Shaping a minibinder for a DUF1971 protein

Let's begin with an arginine. It sits on a strand of our target, a DUF1971 domain-containing protein from an uncultured Roseobacter species, and offers a partner both a charged tip and a long stem to lean on. Our binder is a 93-residue miniprotein. Every structure and effect on binding we discuss comes from prediction, with nothing measured in a laboratory.

Here is the target: MPEGLQKYRETPPFTADDVPPSLLRDHATKEGVWACVCVTDGRISLHIVDDDVEQMHELSSGEKYLVAPMLRHRVALSEDAVFHIEFLQKALESDDDPHD

And here is the starting binder: QFYLSEEEKKKKLKKIIRRFKTELPVFLEIGVSEKEIKEVLEEYKKMFKAVIGNEPINVVFFPEKGKLVEEFPGGISIDELIKKVKEFLKQNQ

The two are predicted to dock like this:
Amino acid sequence: MPEGLQKYRETPPFTADDVPPSLLRDHATKEGVWACVCVTDGRISLHIVDDDVEQMHELSSGEKYLVAPMLRHRVALSEDAVFHIEFLQKALESDDDPHD
Amino acid sequence: QFYLSEEEKKKKLKKIIRRFKTELPVFLEIGVSEKEIKEVLEEYKKMFKAVIGNEPINVVFFPEKGKLVEEFPGGISIDELIKKVKEFLKQNQ
């Protein structure tokens, strides 16, 4: 987990039977919202879409992928996939603006 | 005969409510159009009505950070629930 991000929301586990359909279509988080895709069983194909370039990252059990705000993407699941999403934001910068 | 047992109705209703509550936090975090919100909520309305018709339900939904405690004593109609959720999602886009 990169430094400076704090989780503020976590979804319950999703399976092929109950994954929200909006996650299977191209979508992006709002500005300032990071999404960590966390796979606990099976496999997920995470498709990152950036203009004319599409990259695929396969995630297996125990693997995570951090999606930056506003980056378009979608997921595809194997039949036995189980995953959840953690939503994160940058911590308030009151006293930690200097890095040391 | 198309009647569901009370046990089957309760089980199906629980699944629909779980899916509904799971999708709401996702909508708060991703950008969805008003059209997509309407389409998804119409699908949920149809799913609810297929199981319970126009019977009222008790439901709690999570408008921010996955938590809201809003209870409807005596229940709420599906039409009114969908209206309240739609208004909430529009206000929090």
């Amino acid at each position: 987990m990169p430094e400076g991000l704090q989780k503020y929301r976590e979804t319950p586990p999703f399976t092929a039977d109950d994954v929200p359909p909006s996650l299977l279509r191209d979508h992006a988080t709002k500005e300032g919202v990071w999404a960590c895709v966390c796979v606990t069983d099976g496999r997920i194909s995470l498709h990152i879409v950036d203009d004319d370039v599409e990259q695929m990252h396969e995630l297996s059990s125990g693997e995570k992928y951090l999606v930056a705000p506003m980056l378009r993407h979608r997921v595809a699941l194997s039949e036995d996939a189980v995953f959840h999403i953690e939503f994160l934001q940058k911590a308030l910068e009151s006293d930690d603006d200097p890095h040391d | 005969q198309f009647y569901l047992s009370e046990e089957e109705k309760k089980k199906k209703l629980k699944k629909i409510i779980r899916r509904f509550k799971t999708e709401l936090p996702v909508f708060l975090e991703i950008g969805v159009s008003e059209k997509e919100i309407k389409e998804v909520l119409e699908e949920y309305k149809k799913m609810f009505k297929a199981v319970i018709g126009n019977e009222p339900i008790n439901v709690v939904f999570f408008p921010e950070k996955g938590k809201l405690v809003e209870e409807f004593p005596g229940g709420i109609s599906i039409d009114e629930l969908i209206k309240k959720v739609k208004e909430f999602l529009k206000q929090n886009q």

That arginine is target R9. I'll always say when residues belong to the target; the rest are the binder's. E29, on the first helix, forms a salt bridge with target R9, hydrogen-bonds to target Y8, rests against target F87 and pairs its backbone with that of target K30. Nearby, V26 meets target L23, and the following loop runs along target H27, A28 and T29. Each round mutates the best design so far, which we call the reference.

We open with R18I, F27Y and Q93R. In this model, they appear to leave the binder far worse at binding. The original residues only graze the surface: R18 at target D18, F27 at target S22 and K30, and the terminal Q93 at target K30. The variant cannot be placed reliably, and such light contacts do not explain why.

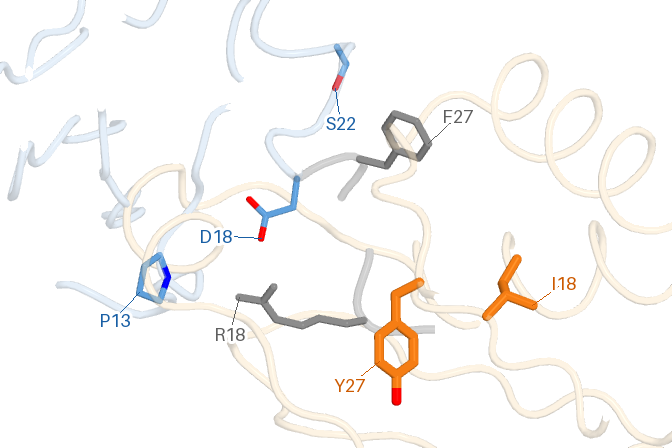
F27Y and R18I beside target P13, D18 and S22, with old side chains gray, new ones orange and target residues blue. In every panel, a dashed line is a polar contact in that particular model; only those that persist from model to model count as bonds in the text.

Next, the I30E, K65N and E80S variant is built from the reference, and it is predicted to be much the weaker binder. I30 lies against target H27, A28 and T29, K65 makes a backbone hydrogen bond to target R9, and E80 has no lasting contact. No convincing complex emerges. Putting a charge in place of a packed isoleucine may be costly, though we cannot separate the three mutations.

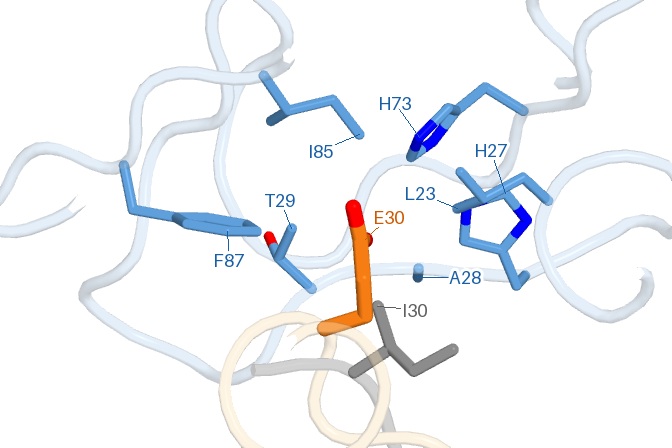
I30E among target L23, H27, A28, T29, H73, I85 and F87.

Introducing E29W, G31F and G66D sharply lowers the predicted affinity. Tryptophan cannot make E29's salt bridge, while phenylalanine adds bulk where G31 bonds to the backbone of target A28. G66, in a loop, only brushes target R9. Either of the first two changes could explain why the binder finds no settled position.

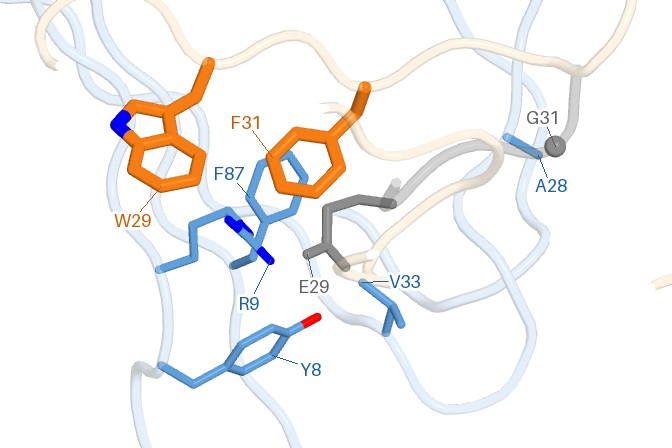
E29W and G31F with target Y8, R9, A28, V33 and F87.

Carrying E29P and Q93F, the binder is expected to attach far less firmly, and its placement becomes uncertain. Q93 has little contact to lose. Proline, however, removes both the charge and the backbone amide hydrogen at position 29 and tends to distort helices, making it the likelier cause.

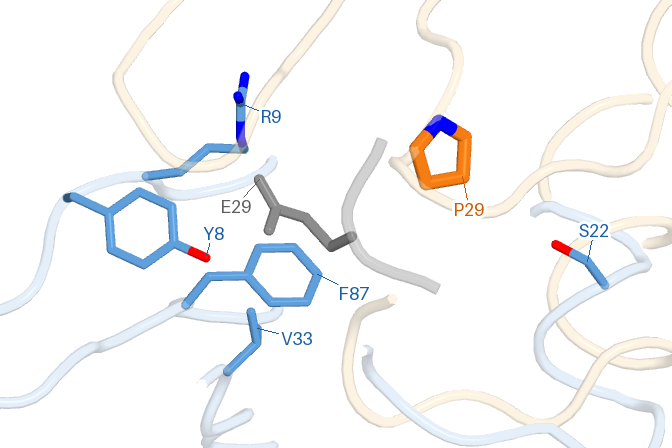
E29P with target Y8, R9, S22, V33 and F87.

For E23L, E29W and Q93Y, the prediction flags a possible large loss of affinity. In the reference, E23 leans on target P20 and Q93 skims target K30; for the variant, we have no trustworthy contacts. Suspicion again falls on losing the glutamate beside target Y8 and R9.

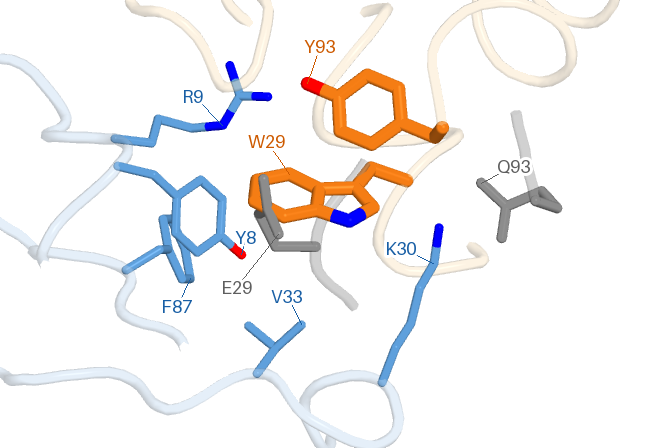
E29W and Q93Y with target Y8, R9, K30, V33 and F87.

In round six, T22G and I30N appear to leave modelled binding about the same. T22 rests on target F14, whereas glycine just skims target P12, F14 and P20. Of isoleucine's three partners, asparagine retains only target A28. Meanwhile, R19 settles against target V19 and P20 and hydrogen-bonds to the former's backbone, perhaps compensating. We keep the starting design as our reference.

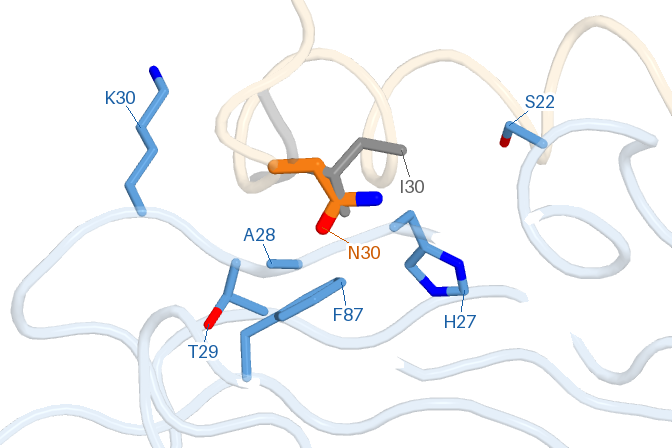
I30N with target S22, H27, A28, T29, K30 and F87.

The V26A and E36G variant comes out as a far weaker binder in the prediction, with no dependable placement. Alanine trims the hydrophobic side chain that meets target L23. Glycine removes the acid that links the second helix to target R25, and may loosen that helix. Either loss could matter.

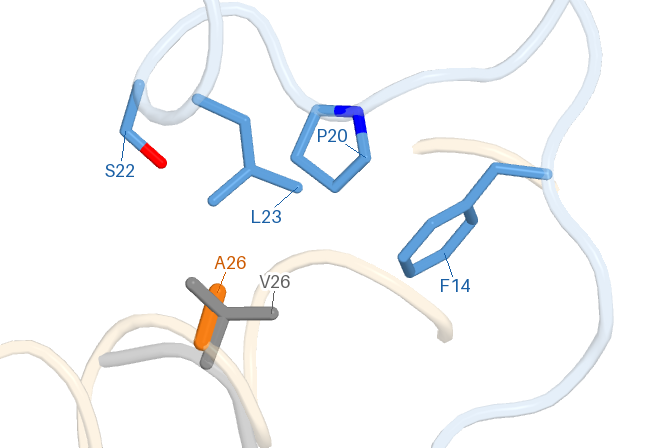
V26A with target F14, P20, S22 and L23.

Introducing L28V and E29R greatly lowers the computed affinity and leaves the complex unresolved. L28 makes a backbone hydrogen bond to target K30, and valine is less comfortable in a helix. More suggestively, arginine at 29 would face target R9 with a like charge.

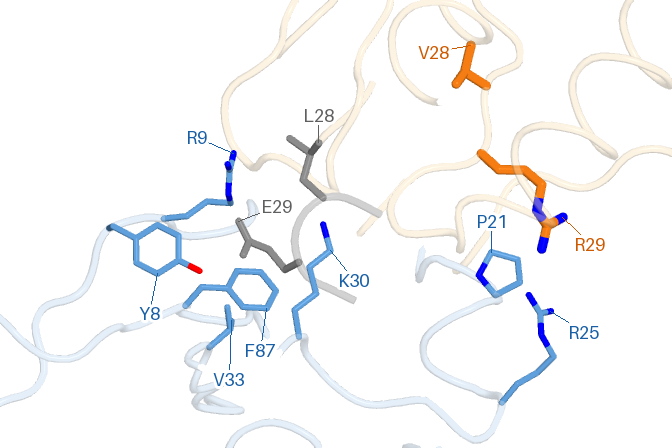
E29R and L28V with target Y8, R9, P21, R25, K30, V33 and F87.

Carrying T22G and G31D, the binder is expected to attach more firmly. G22 again only skims the surface, D31 preserves the backbone hydrogen bond with target A28, and I30 loses its packing against target T29. These contacts do not explain the gain, and because T22G has a different companion in round six, neither mutation is isolated. Both go into the new reference.

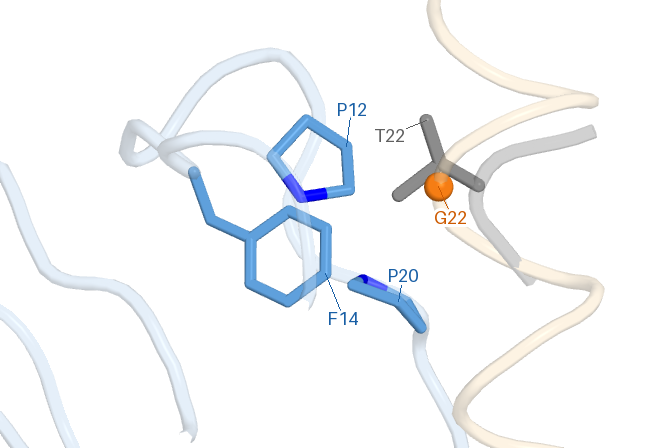
T22G with target P12, F14 and P20.

With E23Y and E29D, the model warns of a possible steep drop in affinity, and it cannot seat the binder with confidence. Aspartate keeps the charge but is one carbon shorter, so it may fall short of target Y8 and R9. Alternatively, tyrosine may crowd target P20.

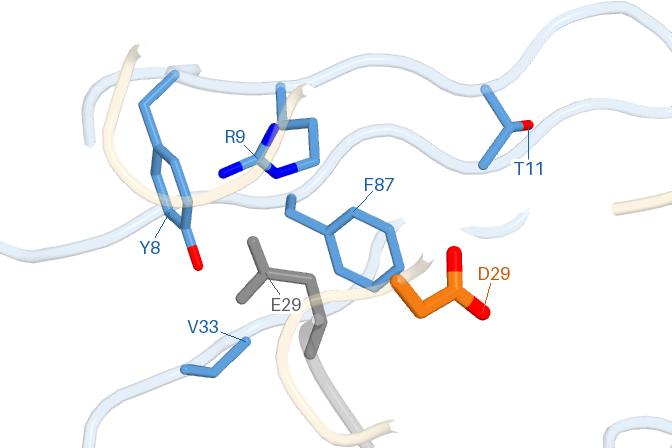
E29D with target Y8, R9, T11, V33 and F87.

In this model, P25M, K65N and F72L appear to make a better binder. In the current reference, P25 only grazes target R9, T11 and F87, whereas methionine lies against target R9, T11 and P12. K15 also gains a salt bridge with target D17. Positions 65 and 72 have no stable contact before or after, so added packing or a more regular helix at 25 is a plausible, unproven explanation. All three carry forward.

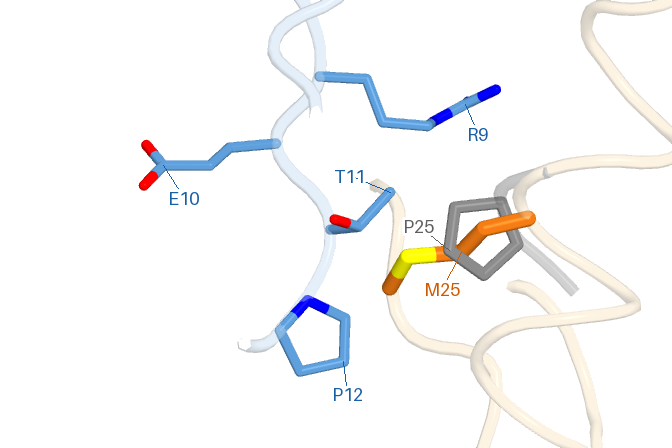
P25M with target R9, E10, T11 and P12.

Built from this new reference, the D31P and F48L variant is predicted to be much weaker, and it sits differently on the target. The backbone hydrogen bond from 31 to target A28 disappears, plausibly because proline lacks an amide hydrogen and constrains the loop. Position 48, in the second helix, has no lasting target contact either way, though it could affect the fold.

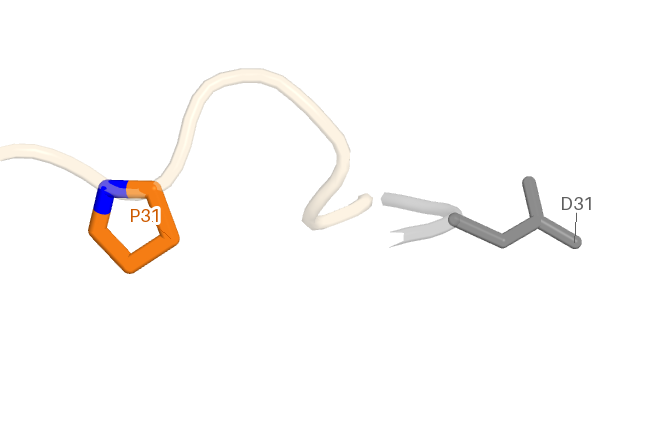
A close view of D31P in the binder.

Introducing K15W and E36K lowers the predicted affinity drastically, leaving no reliable complex. Tryptophan gives up the salt bridge to target D17. E36 has no steady partner in this reference, but a lysine there might repel target R25, its partner in the starting design.

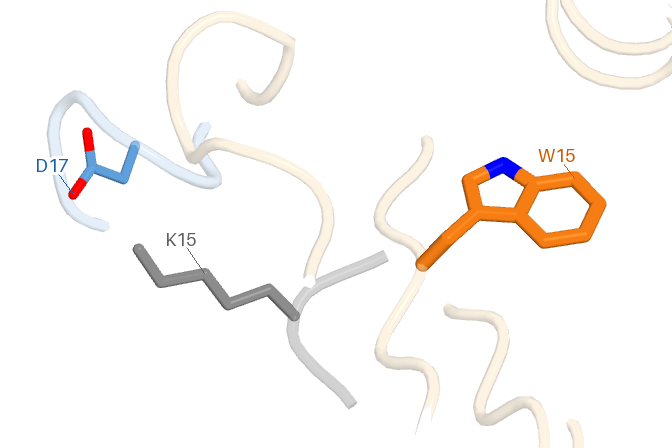
K15W beside target D17.

Carrying R18I and Q93R, the binder is expected to hold on far less firmly, and its position is again unclear. R18 now forms a salt bridge with target D18, which isoleucine cannot supply, and arginine at 93 would bring positive charge near target K30. The pair from round one thus fares badly here even without F27Y.

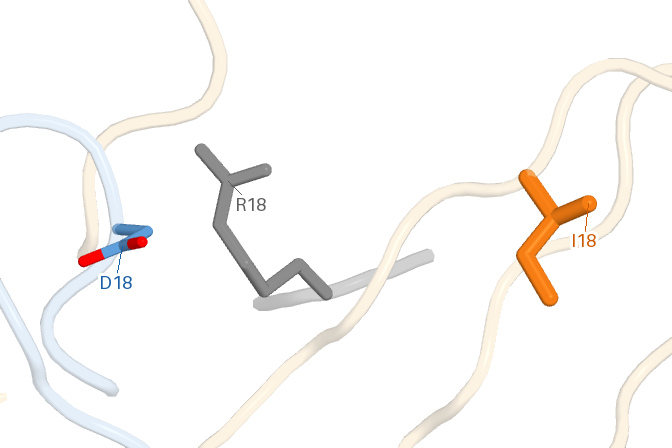
R18I beside target D18.

E23G and V26F are flagged for a possible large loss in computed affinity. E23 lies against target P20 and hydrogen-bonds to both the side chain and backbone of target S22; glycine retains only a faint touch on target P20. Phenylalanine keeps target L23 and also reaches target F87. That extra packing may fail to repay the lost hydrogen bonds, or the ring may itself fit poorly.

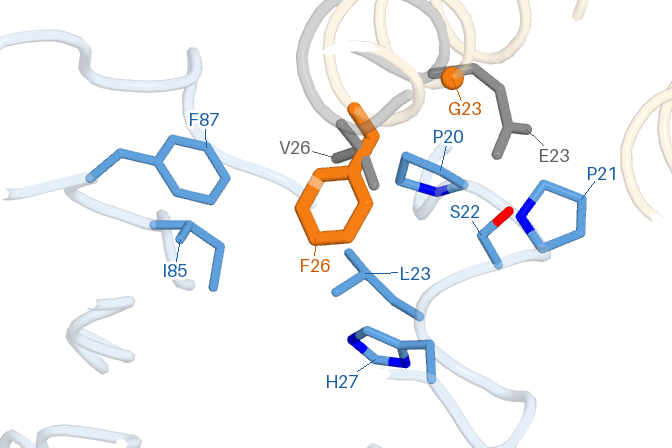
V26F and E23G with target P20, P21, S22, L23, H27, I85 and F87.

R19M and M25I appear, in the model, to improve binding. R19 hydrogen-bonds to the backbone of target D17 and rests on target D18. Methionine gives up that bond but lies against target D18 and P21, whose nonpolar ring may suit it. Isoleucine at 25 keeps only target R9, and K15 now packs against target D17. We cannot divide the credit, and we keep both mutations.

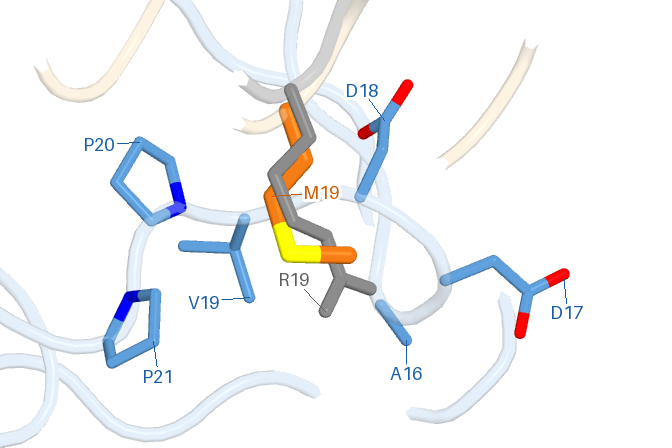
R19M with target A16, D17, D18, V19, P20 and P21.

That gives our best design, predicted to bind far better than the start. Relative to that sequence, it carries R19M, T22G, P25I, G31D, K65N and F72L.

Here it is: QFYLSEEEKKKKLKKIIRMFKGELIVFLEIDVSEKEIKEVLEEYKKMFKAVIGNEPINVVFFPENGKLVEELPGGISIDELIKKVKEFLKQNQ

Its interface is modelled with confidence. Beyond the first helix and its loop, E43 forms a salt bridge with target R25, Y44 rests on target P21, and Q93 hydrogen-bonds to target K30.

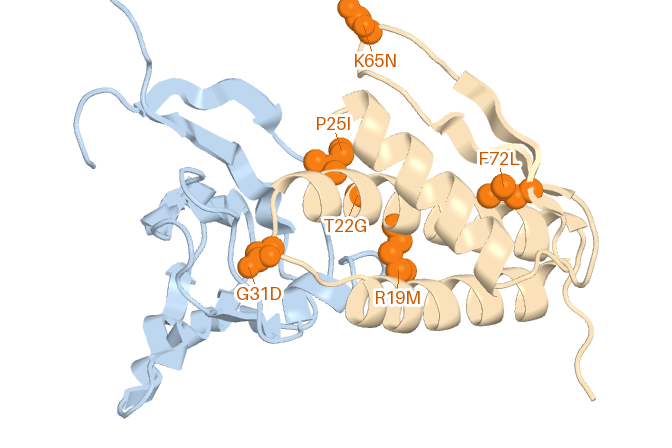
The final complex, with the target pale blue, the binder pale orange and side chains that differ from the start as orange spheres.

So what does this target want? Remembering that our mutations always come in groups, the predictions favor glutamate at 29 facing target Y8 and R9, and another at 23 for target S22. They favor positive side chains at 15 and 18, opposite target D17 and D18. Around these go moderately sized nonpolar residues: methionine at 19, isoleucine or methionine at 25, valine at 26 and isoleucine at 30, although asparagine at 30 is tolerated alongside glycine at 22. Position 31 should keep its backbone available to target A28, as glycine and aspartate do. The predictions argue against replacing E29, even with aspartate, placing an acid at 30 or proline at 31, and stripping away the polar partners of target D17, D18 and S22.